Client: The target is a rhodanese domain-containing protein from Dikarya.
Target sequence: MANVSDLKYITVATLREWLKKGKSASNDKFAIVDVRDSDYAGGHIKGCLHFPSGNFYNSLSELKDTLVQRNARDVVIHCAMSQSRAPKAALTFMKETAGLEHPFRVWVLKGGFTKWVMEYGEDSEVTEDYDRRFWDDDY
Starting nanobody, numbered sequentially along the chain: DVQLQESGGGLVQAGGSLRLSCAASGSIDNFIKLGWWRQAPGKEREFVARIFLNGDIRLADSVKGRFTISIDSAENTLALQMNRLKPEDTAVYYCFALRSRRYWGQGTQVTVSS

A model of the two together, with the target as the first chain:
């Protein structure tokens, strides 16, 4: 049974390297799952799948099918800060995919999209739809 | 819909202190960042301070060393501690919070007499 002590974390720097390389540290395909809800704004990580946390459990079948179809072995889950929604989503995903023929390595992105956008928001190779005005303190 | 309500404004002598509070409808933990702007008579609204929920803080240069911004999750409030107040700090102070967009409070008047 998965619990919070089973959660593994990935840094924004490591995930950026995966995006640039096109493969995870295990040399496998990976996917990024953004679970932000109404705060899904100001941009997102390039190529992420958006599965809002408020409906995450009900959309798990669709997410699993998408990940299997893409042959993704590593799944990186994040929200805005990765302090609550993303850990909960990761635990739910781990519990509901345990024992499947398609095993997954699940990661929580440390710092969430907020950390990502502060470091890499203006890098269009890894960030899509960046909105400077949304994040800028002077607007 | 998010509603923000400021309190703690008033009249204070130069050199004095005030503490502003901002109460939010719903959990303050649901926002990306929160902060304060101010508008003096005849001037445009200007940035004062903001805090990300992870504790990352930015202050305007004009208030650095004098103002402190904080979140009290237990009280579900944002606070602005203002010390060593100057007459040029006189303004209406607005709370803001960011989630899908910026939400604004109604403002609270701060007046600093010389």
């Amino acid at each position: 049974m998965a619990n919070v002590s089973d959660l593994k974390y990935i840094t924004v720097a490591t995930l950026r390297e995966w995006l640039k390389k096109g493969k995870s540290a295990s040399n496998d395909k990976f996917a990024i799952v953004d679970v932000r809800d109404s705060d899904y704004a100001g941009g997102h990580i390039k190529g992420c799948l958006h599965f809002p946390s408020g409906n995450f459990y009900n959309s798990l079948s669709e997410l699993k099918d998408t990940l299997v179809q893409r042959n993704a072995r590593d799944v990186v889950i994040h929200c805005a800060m990765s302090q609550s929604r993303a850990p909960k989503a990761a635990l739910t995903f781990m519990k509901e995919t345990a024992g499947l023929e398609h095993p997954f390595r699940v990661w929580v992105l440390k710092g969430g999209f907020t950390k990502w956008v502060m470091e890499y928001g203006e890098d269009s190779e890894v960030t899509e739809d960046y909105d400077r005005r949304f994040w800028d303190d002077d607007y | 819909d998010v509603q923000l309500q400021e309190s703690g404004g008033g009249l204070v002598q130069a050199g004095g202190s005030l503490r502003l509070s901002c109460a939010a409808s719903g959990s303050i933990d649901n926002f990306i960042k929160l902060g304060w702007w101010r508008q003096a008579p005849g001037k445009e609204r200007e940035f004062v301070a903001r805090i990300f929920l992870n504790g990352d803080i930015r202050l305007a240069d004009s208030v650095k060393g004098r103002f402190t911004i904080s979140i009290d999750s237990a009280e579900n409030t944002l606070a602005l501690q203002m010390n060593r107040l100057k007459p040029e700090d006189t303004a209406v102070y607005y709370c803001f919070a960011l989630r899908s967009r910026r939400y604004w409070g109604q403002g609270t008047q701060v007046t600093v007499s010389s």
All the structures and outcomes discussed here are computed by a model, and no experiment has checked them.

Client: I would like to ask, if you don't mind, whether trial 1, K33Q/R50V/F52S/N54D, is bad news for the binding of the binder. K33 is in CDR1 and the other three are in CDR2.

Consultant: Yes, very bad news by the prediction: the variant falls far behind the starting design, which stays the incumbent. In the incumbent, K33 forms a salt bridge with target D137 and a hydrogen bond to the backbone of target W135. R50 also pairs with D137, F52 packs against target M81 and T114, and N54 rests on M81. With all four changed, the model no longer places the binder with confidence. A likely reason is that K33Q and R50V remove two positive charges facing the acidic D137, but the trial can't separate the four mutations.

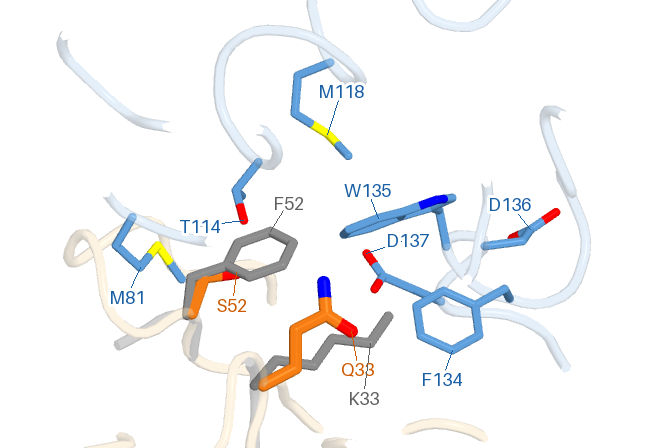
K33Q and F52S laid onto the earlier design's pose, with the old side chains in gray, the new ones in orange and target residues, including M81, T114, W135 and D137, in blue. These views use one predicted model apiece and draw its polar contacts as dashes; the text goes by what most predictions agree on, which may be fewer bonds.

Client: What happens to binding if we go with trial 2, K33R/L53I/N54S/L98Y? That is one mutation in CDR1, two in CDR2 and one in CDR3.

Consultant: Binding gets much weaker, according to the model, and the starting design remains the incumbent. L98 packs on target F134, L53 only grazes target M81, and N54 sits against that same methionine. None of these contacts, nor those of K33, survives in a pose the model trusts. K33R keeps the positive charge, so loss of charge can't be the explanation here. The bulkier tyrosine at 98 may fit poorly against F134, though that is only one candidate among four.

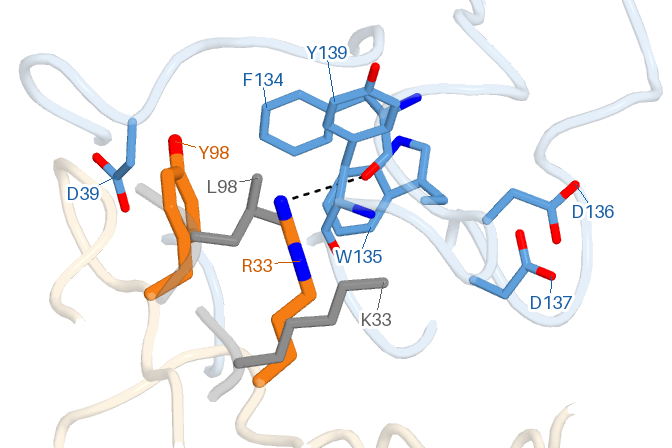
K33R and L98Y, drawn with target residues F134, W135, D136 and D137 among others.

Client: For binding to the target, is the trial 3 variant, I28T/N30Y/R99I/S100N, an upgrade or a downgrade? Positions 28 and 30 are in CDR1, 99 and 100 in CDR3.

Consultant: An upgrade, the model predicts, so all four mutations carry forward into a new incumbent. N30 had no steady contact with the target, whereas Y30 packs on target D37, D39 and R85. R99 had a hydrogen bond to target S38 and packed on D39; I99 gives up the hydrogen bond but packs on both residues. Position 100 touches S38, A41 and F134 lightly before and after, and position 28 has no steady contact either way. Elsewhere, R102 stops packing on target Y139. The large aromatic ring at 30 plausibly helps by adding contact area, but the gain belongs to the set.

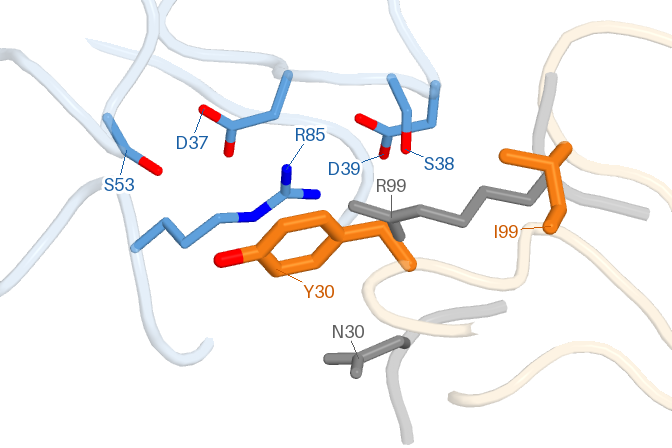
N30Y and R99I, drawn with target residues D37, S38, D39, S53 and R85.

Client: I would like to ask, if you don't mind, whether trial 4, L53M/R58K, both in CDR2, is bad news for the binding of the binder.

Consultant: No, neither good nor bad: predicted binding is about the same, and the incumbent stays. R58 forms salt bridges with target D137 and D138. K58 keeps the one to D137 and loses the one to D138. M53 grazes target M81 just as L53 did, while the neighbouring F52 loses its packing on M81. Lysine probably serves at 58 because it is still positively charged.

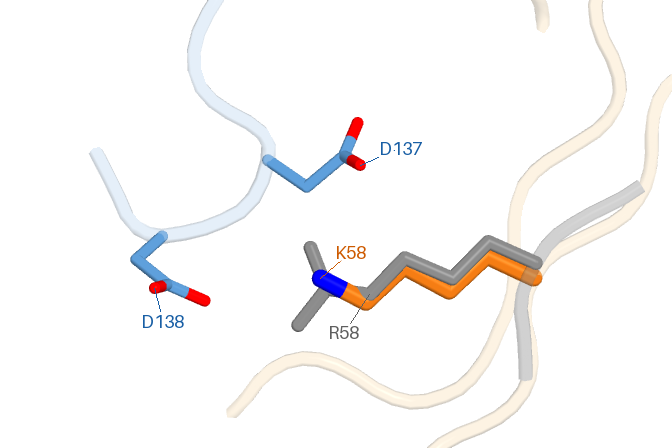
R58K, drawn with target residues D137 and D138.

Client: What happens to binding if we go with trial 5, R58Y/L98I/I99G/N100M? The first is in CDR2, the rest in CDR3.

Consultant: It gets much weaker in the prediction, and the incumbent is kept. R58 loses its salt bridges to target D137 and D138, since tyrosine carries no positive charge to replace them. L98 had packed on target F134 and I99 on S38 and D39, while N100 made only light contact. The model finds no dependable placement for the variant, so the share of each mutation is unknown.

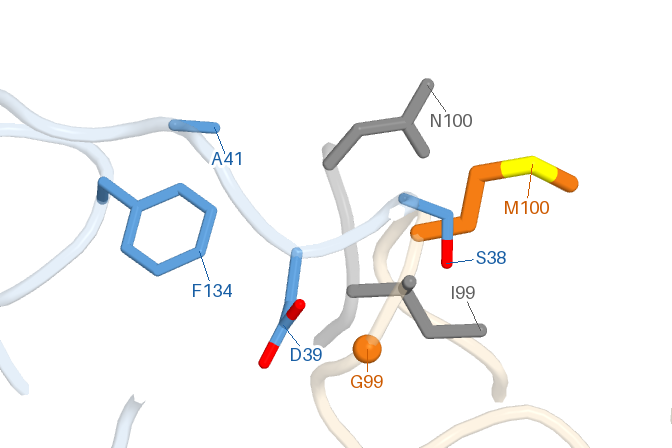
I99G and N100M, drawn with target residues S38, D39, A41 and F134.

Client: For binding to the target, is the trial 6 variant, Y30G/N54D, an upgrade or a downgrade? One mutation is in CDR1, the other in CDR2.

Consultant: A steep downgrade, on the model's reckoning, so the incumbent holds. Y30 packs on target D37, D39 and R85, and N54 on target M81; neither contact can be relied on in the variant. Glycine has no side chain with which to cover what the tyrosine covered, which may well matter. This pair alone doesn't show whether N54D also does harm.

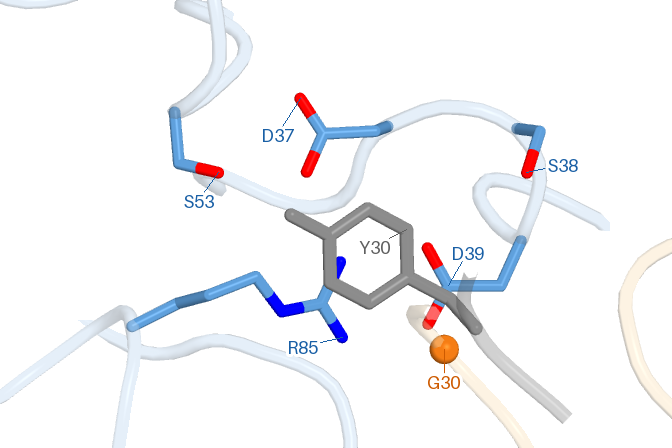
Y30G, drawn with target residues D37, S38, D39, S53 and R85.

Client: I would like to ask, if you don't mind, whether trial 7, K33I in CDR1 with N54F in CDR2, is bad news for the binding of the binder.

Consultant: Yes, it's predicted to be very bad news, and the incumbent is unchanged. K33 had its salt bridge with target D137 and its hydrogen bond to the backbone of W135, and isoleucine can make neither with its side chain. N54 had packed on target M81, and the model can't settle where F54 would go. The lost charge at 33 is a reasonable suspect, but N54F may contribute.

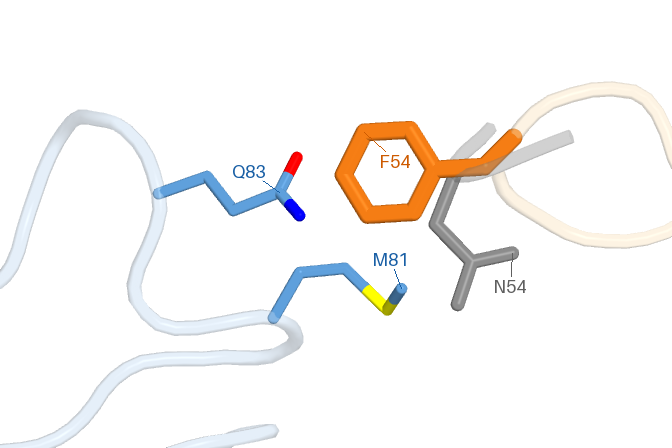
N54F, drawn with target residues M81 and Q83.

Client: What happens to binding if we go with trial 8, F52V/L53V in CDR2 and L98A/I99Q in CDR3?

Consultant: A large loss is predicted, and the incumbent stays in place. F52 packs on target M81 and T114, L98 on F134, and I99 on S38 and D39, while L53 adds only a light touch on M81. The variant has no confident arrangement to replace these. F52V and L98A both shrink greasy side chains, which probably leaves less to bury, though I99Q and L53V can't be cleared.

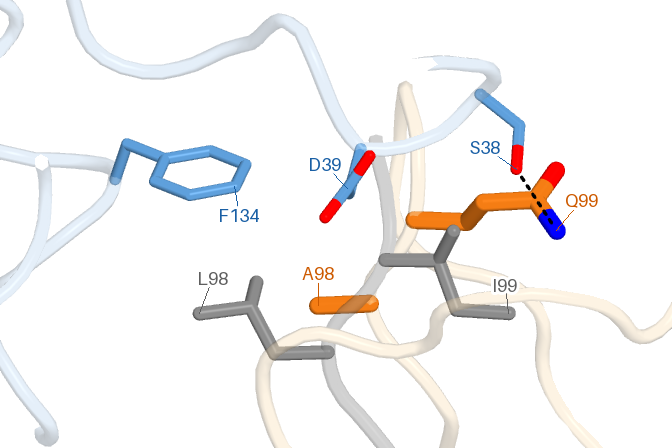
L98A and I99Q, drawn with target residues S38, D39 and F134.

Client: For binding to the target, is the trial 9 variant, R50Q/F52M, an upgrade or a downgrade? Both positions are in CDR2.

Consultant: A downgrade, and a big one in the model's view; the incumbent survives. R50 packs on target D137 and forms a salt bridge with it, which an uncharged glutamine can't do. F52 packs on target M81 and T114; methionine is still hydrophobic but lacks the aromatic ring. The lost charge at 50 looks the more serious change, but the two were not tried apart.

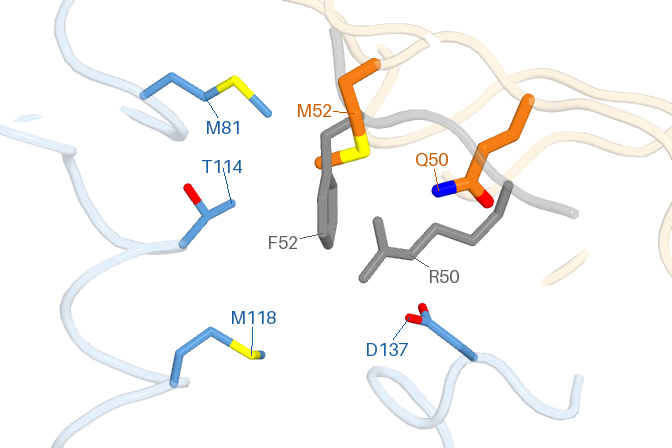
R50Q and F52M, drawn with target residues M81, T114, M118 and D137.

Client: I would like to ask, if you don't mind, whether trial 10, Y30S/R50Y/R58Y/I99W, is bad news for the binding of the binder. It spans all three CDRs.

Consultant: Yes, by a wide margin in the prediction, and the incumbent is retained. R50 and R58 both pair with target D137, and R58 also reaches D138. Replacing both with tyrosine removes two positive charges from an acidic patch, which likely costs a good deal. Y30S also trades the ring beside D37, D39 and R85 for a small side chain, and I99W puts a much larger one where isoleucine packs on S38 and D39. The blame can't be divided.

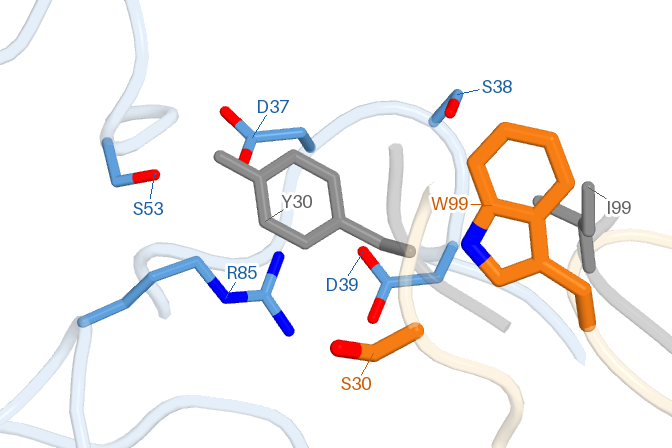
Y30S and I99W, drawn with target residues D37, S38, D39, S53 and R85.

Client: What happens to binding if we go with trial 11, N54D/D56I, both in CDR2?

Consultant: Nothing really; it's expected to be roughly unchanged, so the incumbent stays. D54 packs on target M81 as N54 did, and position 56 has no steady contact with either residue. L53 now packs on M81 too, without a visible benefit. Asparagine and aspartate are nearly the same size, which may be why the swap is tolerated. It also makes Y30G the likelier culprit in trial 6, although D56I was absent there.

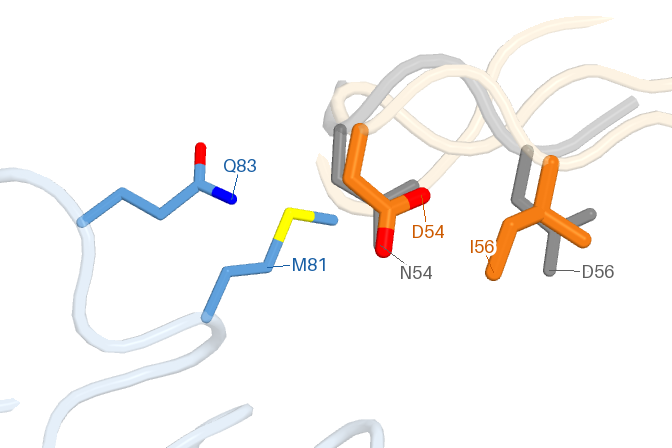
N54D and D56I, drawn with target residues M81 and Q83.

Client: For binding to the target, is the trial 12 variant, Y30D/I99R/N100S, an upgrade or a downgrade? The first is in CDR1, the others in CDR3.

Consultant: A downgrade, predicted to be clear but not as severe as the collapses, and the incumbent remains. Here the model does keep a pose. R99 packs on target S38 and D39 as I99 did, and S100 touches its surroundings as lightly as N100. The visible change is at 30, where Y30 packed on D37, D39 and R85 but D30 only brushes S38 and D39. An aspartate there probably meets repulsion from the acidic D37 and D39.

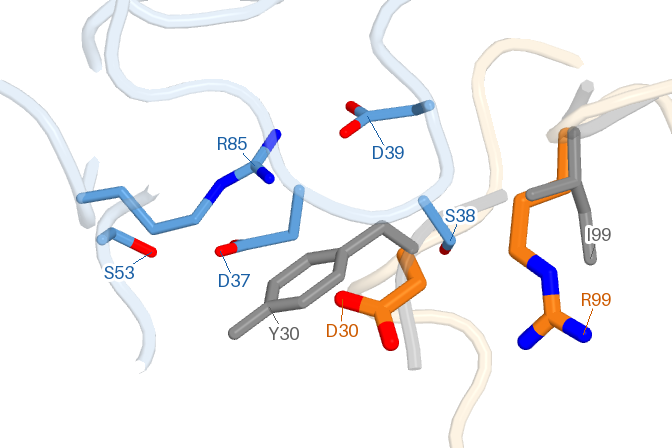
Y30D and I99R, drawn with target residues D37, S38, D39, S53 and R85.

Client: I would like to ask, if you don't mind, whether trial 13, Y30R/F52I/L98N/R102Q, is bad news for the binding of the binder. This one again touches all three CDRs.

Consultant: Yes, the model expects a large loss, and the incumbent is kept. The contacts put at risk are Y30 on target D37, D39 and R85, F52 on M81 and T114, L98 on F134, and the hydrogen bonds from R102 to the backbone of D136 and Y139. No reliable pose shows what replaces them. L98N sets a polar side chain against the aromatic F134, a plausible weakness, but any of the four could be responsible.

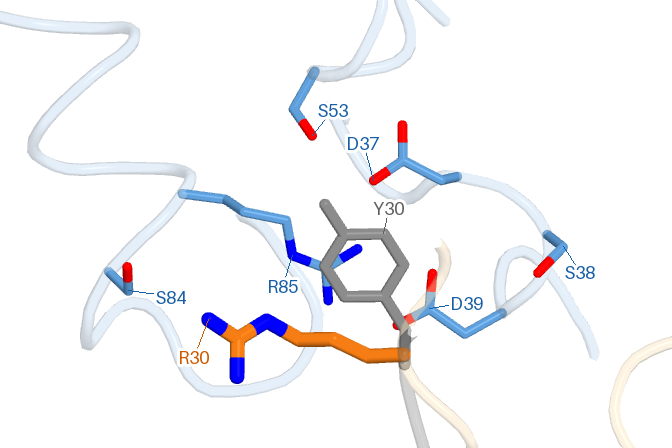
Y30R, drawn with target residues D37, S38, D39, S53, S84 and R85.

Client: What happens to binding if we go with trial 14, Y30H in CDR1 and F52Y in CDR2?

Consultant: It improves, the model predicts, and both mutations join the incumbent. H30 still packs on target D37, D39 and R85, and adds hydrogen bonds to D37 and R85. Y52 packs on M81 and T114 just as F52 did. Both replacements keep an aromatic ring while adding polarity, which may suit these spots, but the gain can't be assigned to either one.

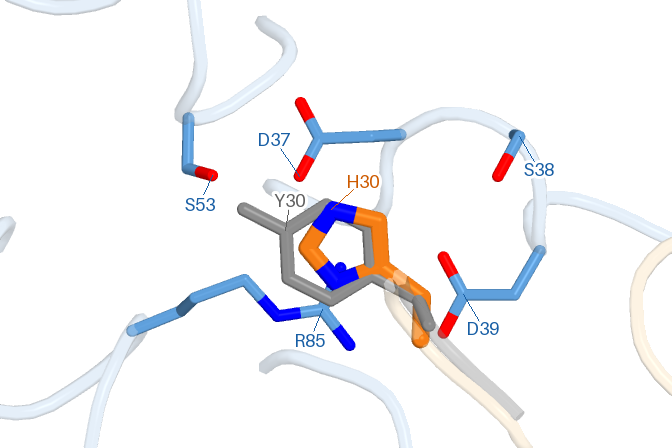
Y30H, drawn with target residues D37, S38, D39, S53 and R85.

Client: For binding to the target, is the trial 15 variant, Y52D/N54Q/D56E/L98V, an upgrade or a downgrade? Three are in CDR2 and the last is in CDR3.

Consultant: A heavy downgrade in the prediction, leaving the incumbent as it was. Y52 had packed on target M81 and T114, N54 on M81, and L98 on F134; position 56 had no steady contact to lose. The model can't place the variant convincingly. Y52D puts a small charged group beside a hydrophobic methionine, a likely problem, though the other mutations cloud the picture.

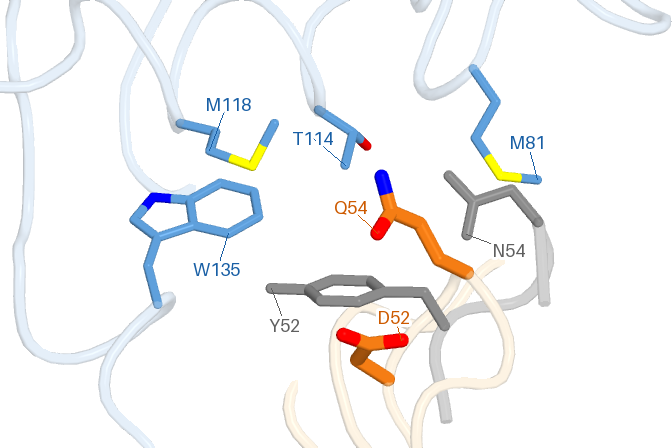
Y52D and N54Q, drawn with target residues M81, T114, M118 and W135.

Client: I would like to ask, if you don't mind, whether trial 16, I32T/Y52K/N54T/L98E, is bad news for the binding of the binder. I32 is in CDR1, positions 52 and 54 in CDR2, and 98 in CDR3.

Consultant: Yes, it's bad news on a large scale, as modelled, and the incumbent stands. I32 packs on target D39, F134 and W135, L98 on F134, Y52 on M81 and T114, and N54 on M81. All of that becomes uncertain. Y52K and L98E bring charge to places where the incumbent buries hydrophobic surface, which probably hurts, but no single mutation is isolated.

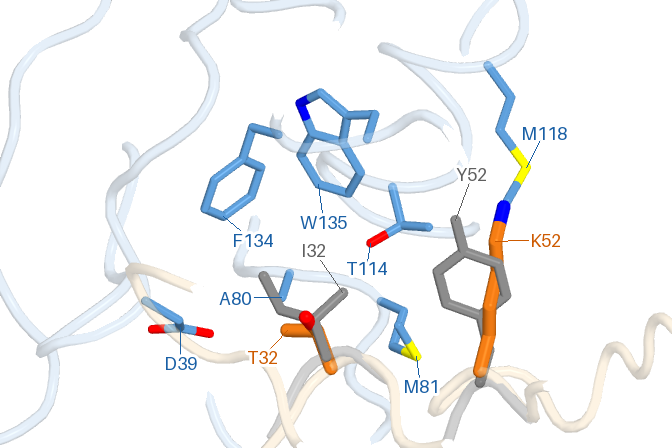
I32T and Y52K laid onto the earlier design's pose, with target residues including D39, M81, T114, F134 and W135.

Client: What happens to binding if we go with trial 17, H30Y/F31I in CDR1 and L53M in CDR2?

Consultant: It improves in the prediction, and all three mutations are adopted. Y30 packs on target D37, D39 and R85 as H30 did, but without the hydrogen bonds to D37 and R85. Position 31 has no steady contact before or after. M53 now packs on target M81, which L53 only grazed, so a flexible hydrophobic side chain may help there. Yet L53M brought no gain beside R58K in trial 4, so the contacts don't fully explain the result.

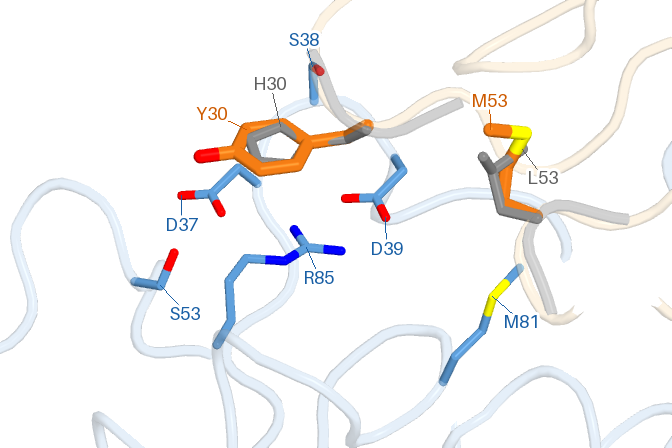
H30Y and L53M, drawn with target residues D37, S38, D39, S53, M81 and R85.

Client: Which design is the best overall, and how does it compare with the start?

Consultant: The trial 17 variant, predicted to be far better than the starting design, with moderate confidence in its interface. It differs by I28T, N30Y, F31I, F52Y, L53M, R99I and S100N.
Final design: DVQLQESGGGLVQAGGSLRLSCAASGSTDYIIKLGWWRQAPGKEREFVARIYMNGDIRLADSVKGRFTISIDSAENTLALQMNRLKPEDTAVYYCFALINRRYWGQGTQVTVSS

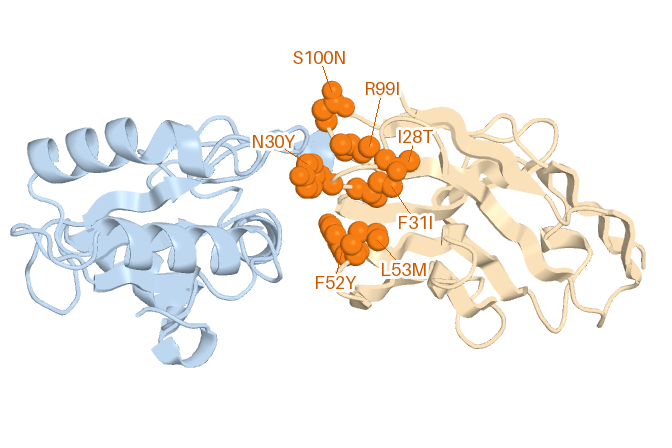
The whole final complex, with the target in pale blue, the binder in pale orange and the side chains that differ from the start as orange spheres.

Client: So what does this target want from a binder?

Consultant: The predictions favor positive charge facing target D137 and D138, supplied by K33, R50 and R58. Lysine is tolerated at 58, while every uncharged replacement at these three positions sits in a variant that fails badly. K33R fails too, in mixed company, so charge alone may not be enough at 33.

They favor an aromatic side chain at 30, beside D37, D39 and R85: tyrosine and histidine both appear in improved designs, while glycine, serine, aspartate and arginine appear only in losing ones. At 52, against M81 and T114, phenylalanine and tyrosine work, and no other residue tried there does. Methionine at 53 and asparagine at 54 add contact with M81, and aspartate at 54 seems acceptable.

Leucine at 98, on F134, is best left alone, since all six replacements fall in failed sets. I32 and R102 also look worth keeping, on the thinner evidence of one failed set each. Isoleucine suits 99, against S38 and D39. What to avoid, then, is losing positive charge near D137, adding negative charge near D37 and D39, and putting small or charged side chains at 52 and 98. Most of these mutations were tried in groups, so each lesson is a lead rather than a proof.